# Reading a minibinder's interface with acyl carrier protein

An isoleucine stands near the start of a helix in acyl carrier protein, a greasy side chain amid acidic neighbours. This surface is the target of a 90-residue helical minibinder. All structures and outcomes described here are computed predictions, not measurements.

Target: MDAITTQQPLSNEQIFNLLKTFITEVIGEEFVEDLDISRESSFTRDLEMDSIEIVSFSEKVKSHFGEHIDFTGWLSGMDLDQLINLKLDDIIKYIESCQSSK

Starting binder: SSVAMDRALVRGLFIVLADALAELERAVAEARVSGETRREARELLAEFRRKLAQLREVVEGFAGPASYERGIKLVYELIHIKRRIRKKLQ

Structure prediction before any mutation:
């Protein structure tokens, strides 16, 4: 039997909750309880994620959303200041844009 | 092909985590914490070393998706131990 559904667009809120789940799995539930993860959370300053954690997170995003989202390519287009200031909302908006365009 | 790419990712994460061990060891030795806290941090370091050795075995015996899944799970466990150590030293 062929796959009946391959993908469906997620709402902004659904993407946010999914990404919170990924962050929690990467850094550990015990470290998330007091972080107040929000759309405005900076990966480096607020979540204090190092390169290992950020790579692990981006692999979860890639695994879930598949090859349809060029996440690595999108990040590679950013300069250092953009990467340092990257917020969860930036990822959400990027994923939304990928879902609506194709 | 995709097995080779999965192995390369897990191997890369292993190398970075192995480098992190040296930094954690120095941090535990140099921290201005109680003897009890340092002892607890050293126990976490011992656990980190054991899991890092398990991750090395996964990389060396890498065979497919099950190896990848186990490797990534070990990476998460190592990350969590690293965060616990850093929290102890604050």
């Amino acid at each position: 039997m062929d796959a009946i559904t391959t993908q469906q667009p997620l709402s902004n809120e659904q993407i946010f909750n999914l990404l919170k789940t990924f962050i929690t799995e990467v850094i550990g539930e015990e470290f998330v309880e007091d972080l107040d993860i929000s759309r405005e959370s900076s990966f480096t300053r607020d979540l204090e994620m190092d390169s290992i954690e950020i790579v692990s997170f981006s692999e979860k995003v890639k695994s879930h959303f598949g090859e349809h989202i060029d996440f690595t390519g999108w990040l590679s287009g950013m300069d250092l200041d953009q990467l340092i200031n990257l917020k969860l909302d930036d990822i959400i908006k990027y994923i939304e844009s990928c879902q609506s365009s194709k | 092909s995709s097995v080779a790419m999965d192995r390369a990712l897990v191997r890369g994460l292993f190398i970075v985590l192995a480098d992190a061990l040296a930094e954690l060891e120095r941090a535990v030795a140099e921290a201005r914490v109680s003897g009890e806290t340092r002892r607890e941090a050293r126990e976490l370091l011992a656990e980190f070393r054991r899991k890092l050795a398990q991750l090395r075995e996964v990389v060396e015996g890498f065979a497919g998706p099950a190896s990848y899944e186990r490797g990534i799970k070990l990476v998460y466990e190592l990350i969590h131990i690293k965060r616990r150590i850093r929290k102890k030293l604050q």

That isoleucine is the target's Ile52. The binder meets it with Val16 and Leu17 from helix 1 and Ile79 from helix 3. Each mutant changes the best binder so far, called the baseline.

## Helix 3 and its neighbours

Changing valine 16 to alanine, valine 75 to serine and tyrosine 76 to serine is likely to be very detrimental to binding. In the baseline, Val16 rests on the target's Ile52, Val75 grazes its Ser56, and Tyr76 lies against its Val26 and Lys60, hydrogen-bonding to the latter. The mutant has no reliable bound structure, perhaps because shrinking all three removes too much nonpolar surface.

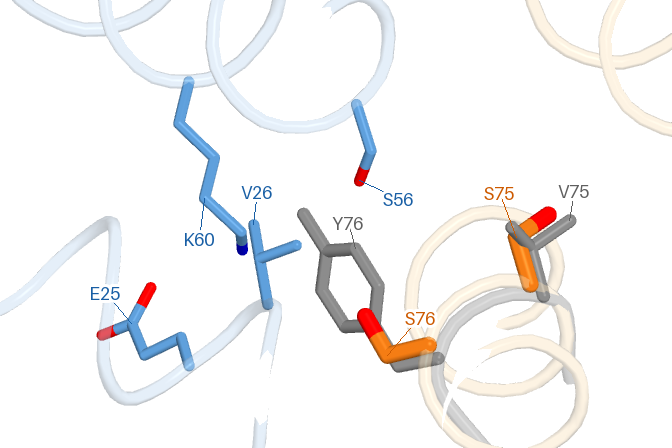
Tyrosine 76 and valine 75 to serine near target Val26, Ser56 and Lys60, with old side chains gray, new ones orange and target residues blue. Only one of the repeated predictions is pictured each time, with dashes for its possible hydrogen bonds; the discussion ignores those that don't recur across predictions.

The predicted binding call for isoleucine 79 to methionine with arginine 83 to tyrosine is a large loss. Ile79 normally contacts the target's Ile52 and Glu53. Arg83 lies along target Ile27 and Phe31, hydrogen-bonds to the backbone of Leu47 and Glu48, and forms a salt bridge with Glu53. Tyrosine lacks arginine's charge and multiple hydrogen-bond donors, which may explain why no convincing complex emerges.

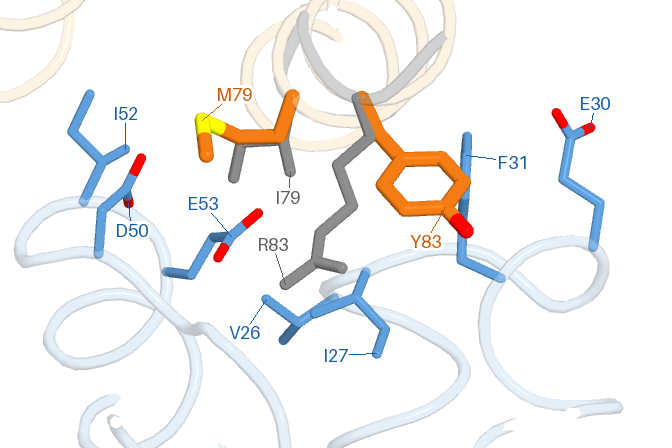
Isoleucine 79 to methionine and arginine 83 to tyrosine, overlaid on the baseline near target Phe31, Ile52 and Glu53.

Changing isoleucine 79 to lysine, histidine 80 to isoleucine and arginine 83 to tyrosine is expected to make binding far worse. The baseline's His80 hydrogen-bonds to the target backbone at Glu25, Val26 and Gly28, which an isoleucine side chain cannot do. Lysine also brings charge to a packing position, but the mutant's placement is too uncertain to apportion blame.

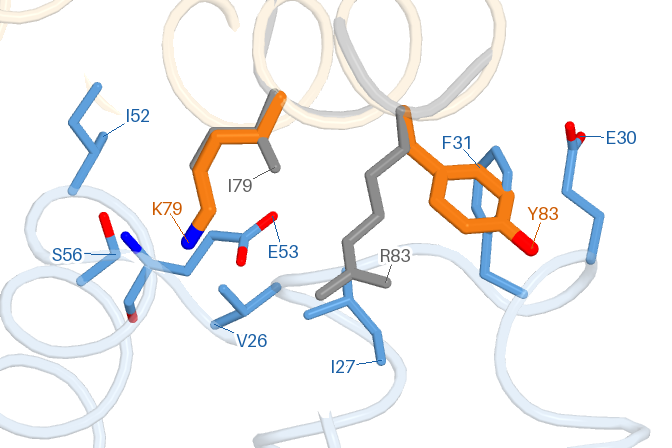
Arginine 83 to tyrosine and isoleucine 79 to lysine, overlaid on the baseline near target Ile27, Ile52 and Glu53.

Versus the baseline, leucine 13 to isoleucine with arginine 83 to serine is predicted to bind far worse. No dependable complex results. Leu13 only brushes the target's Ile52, Val55 and Ser56, so the likelier cause is that serine is too short to reach arginine's partners.

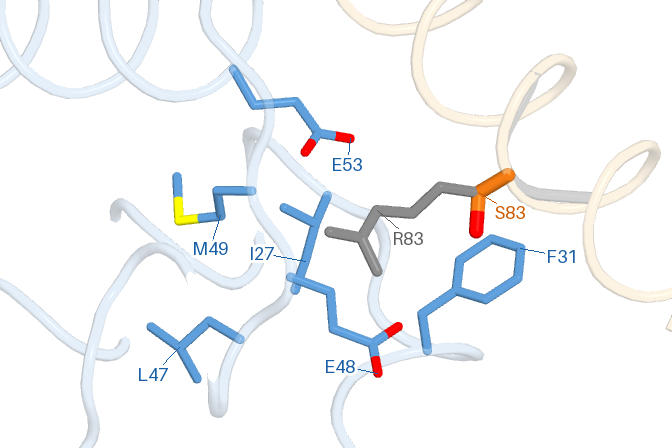
Arginine 83 to serine, overlaid on the baseline near target Leu47, Glu48 and Glu53.

Changing tyrosine 76 to glutamine, histidine 80 to asparagine and arginine 84 to lysine is likely to harm binding severely. Arg84 ordinarily pairs with the target's Glu30 and leans on its Phe31. Lysine keeps the charge, and the amides can hydrogen-bond, yet the mutant cannot be placed confidently. Shape and reach presumably matter too.

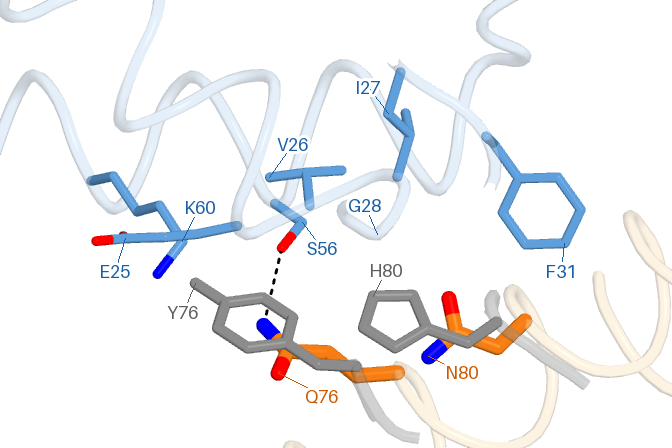
Histidine 80 to asparagine and tyrosine 76 to glutamine near target Val26, Gly28 and Lys60.

## Around the target's Ile52 and Phe31

The predicted call for serine 2 to arginine with valine 16 to alanine is a large gain. Position 2 makes no lasting target contact either way, while Ala16 still meets target Ile52. The binder's Lys82 gains a salt bridge to target Glu53, and Tyr76 loses its hydrogen bond. Alanine may let the helices settle better, and arginine may suit the target's negative charge, but their effects are not separated. Both enter the baseline.

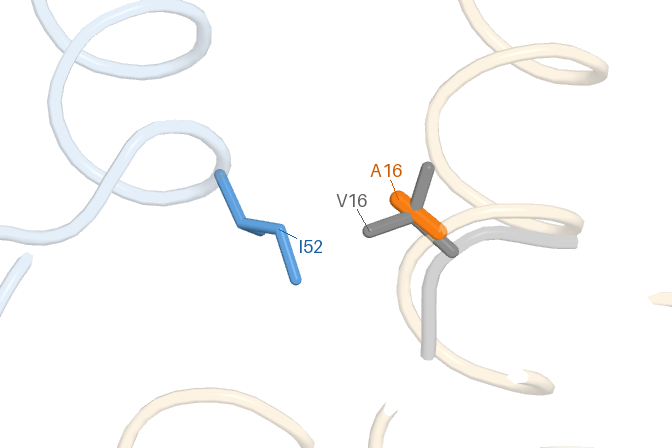
Valine 16 to alanine beside target Ile52.

Changing leucine 17 to methionine, tyrosine 68 to arginine and arginine 84 to glutamine makes modelled binding far worse. Met17 still contacts the target's Ile52, and Arg68 adds a salt bridge to its Glu59 and a hydrogen bond to its Ser63. Gln84 stays against target Phe31 but gives up the Glu30 salt bridge, a loss that may outweigh those additions.

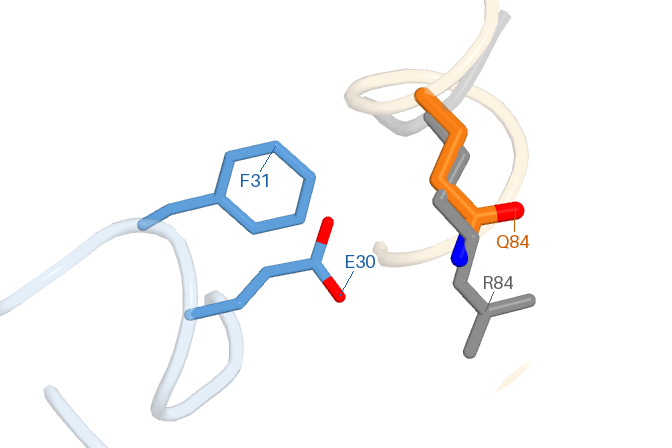
Arginine 84 to glutamine beside target Glu30 and Phe31.

Versus the baseline, isoleucine 79 to proline with arginine 83 to serine is expected to bind far worse. Proline tends to disrupt helices, here at a residue that contacts target Val26, Ile52 and Glu53, and serine cannot rebuild arginine's network. Either could explain the lack of a credible bound arrangement.

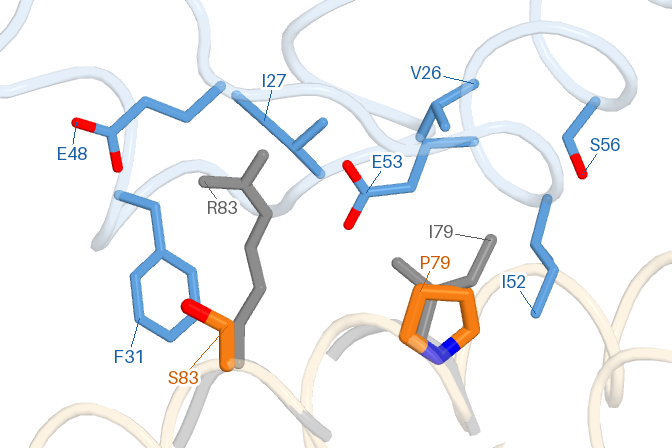
Arginine 83 to serine and isoleucine 79 to proline, overlaid on the baseline near target Phe31, Ile52 and Glu53.

Changing both leucine 17 and tyrosine 76 to phenylalanine is likely to be strongly detrimental. Phe17 keeps contact with the target's Ile52, Phe76 with its Val26 and Lys60, and the binder's Tyr68 gains a hydrogen bond to target Glu59. These contacts do not explain the drop.

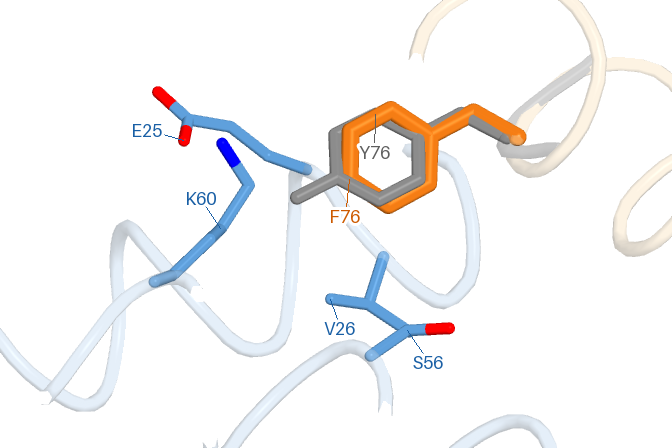
Tyrosine 76 to phenylalanine near target Val26 and Lys60.

The computed call for arginine 83 to aspartate with arginine 84 to histidine is a large loss. The arginines pair with target Glu53 and Glu30, respectively. An acid and a mostly neutral ring probably turn attraction into repulsion, and the mutant finds no well-defined position.

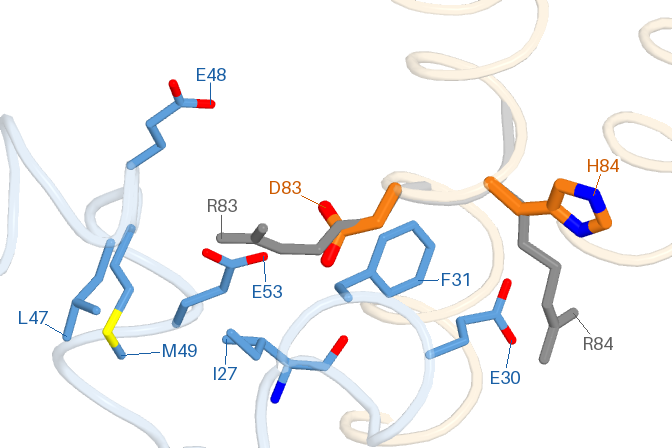
Arginine 83 to aspartate and arginine 84 to histidine, overlaid on the baseline near target Glu30 and Glu53.

## Along the target's Ser56 and Glu59

Changing isoleucine 15 to glutamate and tyrosine 68 to phenylalanine makes predicted binding better. Neither residue at position 15 holds a target contact. Phe68 settles against target Glu59, which tyrosine only skimmed, and the binder's Lys87 gains a salt bridge to target Asp34. Which change helps is unresolved, and both join the baseline.

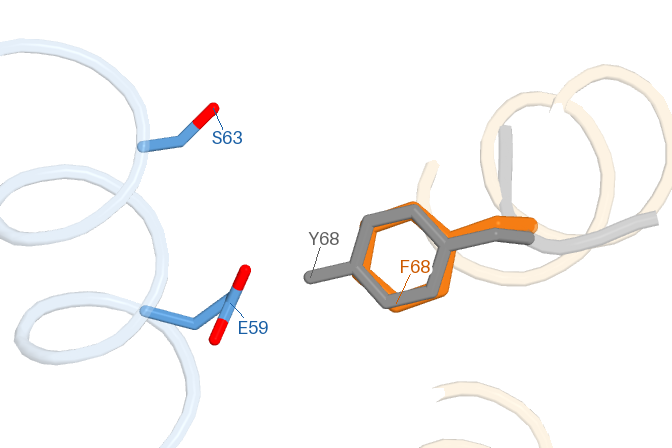
Tyrosine 68 to phenylalanine near target Glu59 and Ser63.

Versus that baseline, changing alanine 20 to valine, isoleucine 72 to methionine and tyrosine 76 to isoleucine gives better predicted binding. Position 20 still just grazes target Ile52. The longer, flexible Met72 reaches target Ser56 and Glu59, where isoleucine had no stable contact, while Ile76 keeps target Val26 but releases Lys60. The binder's Leu13 gains packing against target Ile52, and Arg84 loses packing against target Glu30. The added nonpolar contact plausibly outweighs the losses. All three changes are kept.

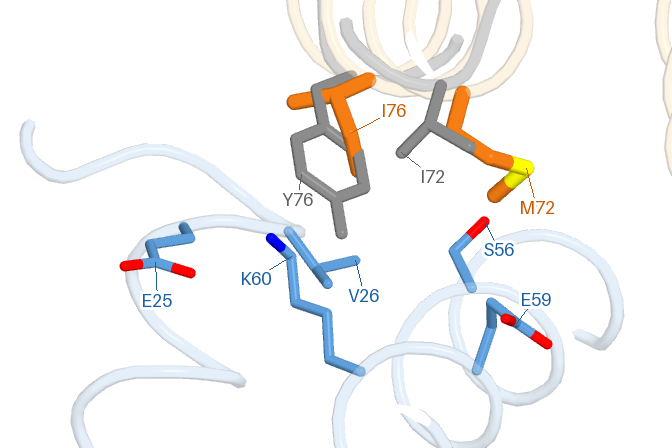
Tyrosine 76 to isoleucine and isoleucine 72 to methionine near target Val26, Ser56 and Glu59.

Changing alanine 31 to glycine and valine 75 to threonine is likely neutral for binding. Binder position 31 lies in a loop with no persistent target contact. Threonine, similar in shape to valine, brushes target Ile52 and Ser56 just as lightly. The baseline stands.

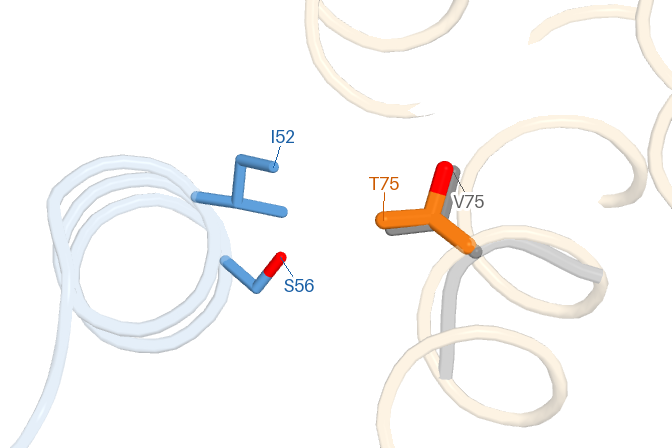
Valine 75 to threonine near target Ile52 and Ser56.

The predicted call for phenylalanine 68 to tyrosine with valine 75 to threonine is essentially no change. Tyr68 trades packing against target Glu59 for a hydrogen bond to it, apparently an even exchange, while Thr75 remains peripheral. Neither is adopted.

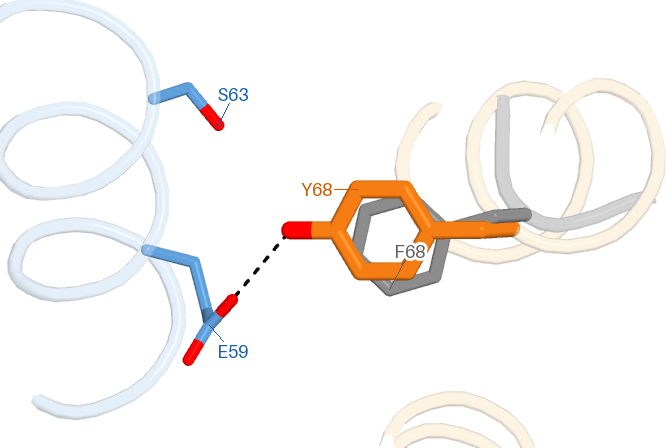
Phenylalanine 68 to tyrosine near target Glu59 and Ser63.

## Facing the target's loops

Changing isoleucine 79 to serine and histidine 80 to isoleucine leaves modelled binding about the same. Ser79 scarcely reaches target Ile52 and Glu53, and Ile80 lies against target Val26, Ile27 and Gly28 without histidine's hydrogen bonds. The binder's Arg86 also loses its salt bridge to target Asp50. New packing, by Ile76 on target Ser56 and Arg84 on target Glu30, may compensate. The baseline is retained.

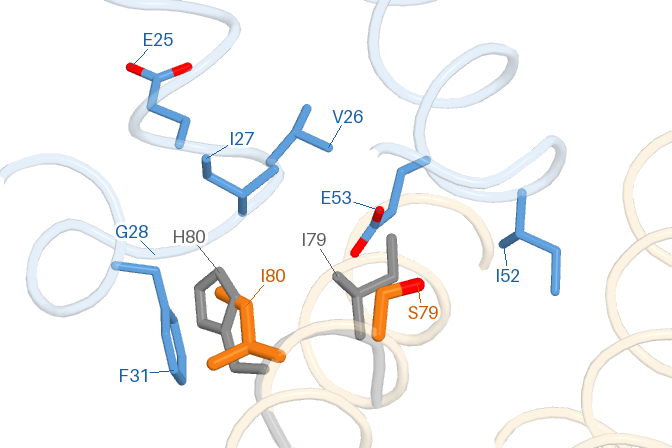
Histidine 80 to isoleucine and isoleucine 79 to serine near target Val26, Gly28 and Ile52.

Versus the baseline, leucine 13 to phenylalanine with histidine 80 to isoleucine is predicted to bind worse. Phe13 adds target Ser56 to its contacts, but Met72 loses both target partners and Ile80 keeps only target Gly28, although Arg84 again gains packing. Since Ile80 is tolerated alongside Ser79, crowding by the new ring is a plausible, unproven cause.

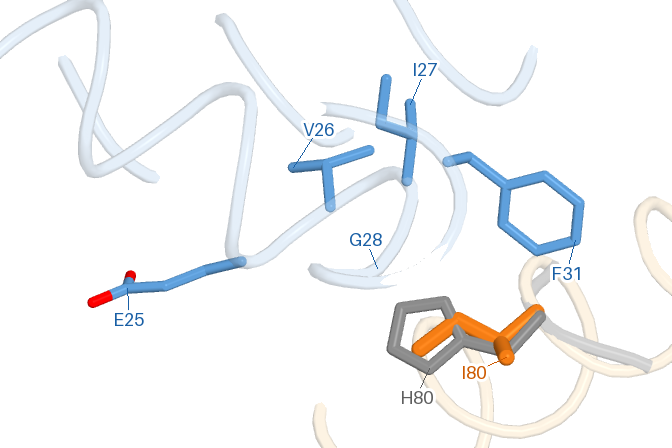
Histidine 80 to isoleucine near target Glu25, Val26, Ile27 and Gly28.

Changing methionine 72 to threonine, lysine 82 to histidine and arginine 83 to glycine is likely to be highly detrimental. This shortens the side chain reaching target Ser56 and Glu59, replaces the charge pairing with its Asp50 and Glu53, and deletes the arginine side chain. Those losses probably explain why no trustworthy complex appears.

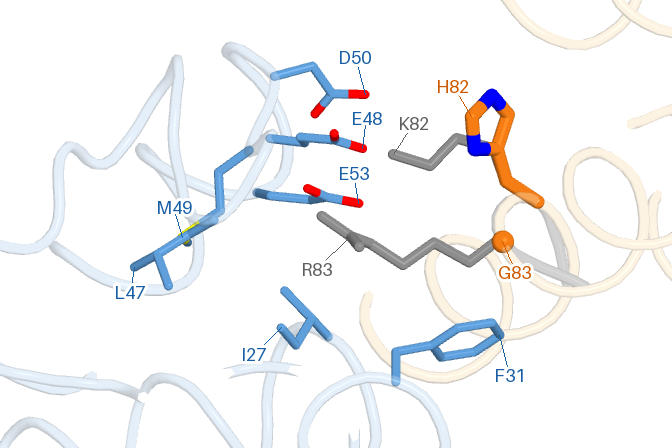
Arginine 83 to glycine and lysine 82 to histidine, overlaid on the baseline near target Glu48, Asp50 and Glu53.

## The whole interface

The best design carries Arg2, Glu15, Ala16, Val20, Phe68, Met72 and Ile76. Its interface is confidently modelled, and it is predicted to bind far better than the start.

Final binder: SRVAMDRALVRGLFEALADVLAELERAVAEARVSGETRREARELLAEFRRKLAQLREVVEGFAGPASFERGMKLVIELIHIKRRIRKKLQ

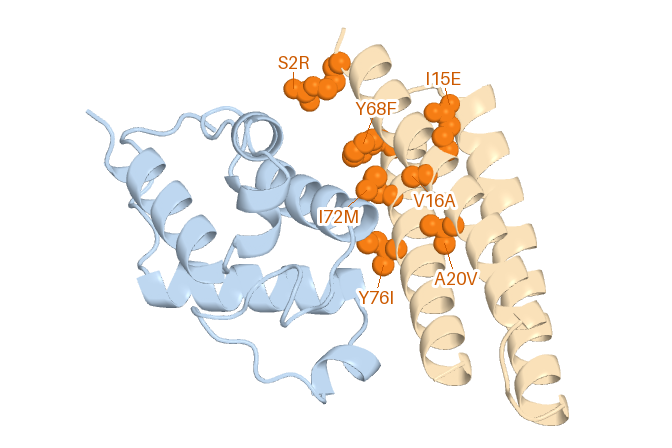
The final complex, with the target pale blue, the binder pale orange and side chains that differ from the start as orange spheres.

The predictions favor positive side chains at binder positions 82, 83, 84 and 86, facing the target's Glu30, Asp50 and Glu53. Arg83 looks central: every mutant replacing it fares far worse, though none changes it alone. Around the target's Ile52, they favor a small Ala16 between Leu13 and Leu17, with nonpolar Phe68, Met72 and Ile76 covering target Glu59, Ser56 and Val26.

Binder Ile79 and His80 supply packing and backbone hydrogen bonds, yet tolerate at least one paired replacement. The predictions disfavor combinations that strip positive charge from helix 3, put proline within it, or bring bulky rings to positions 13 or 17.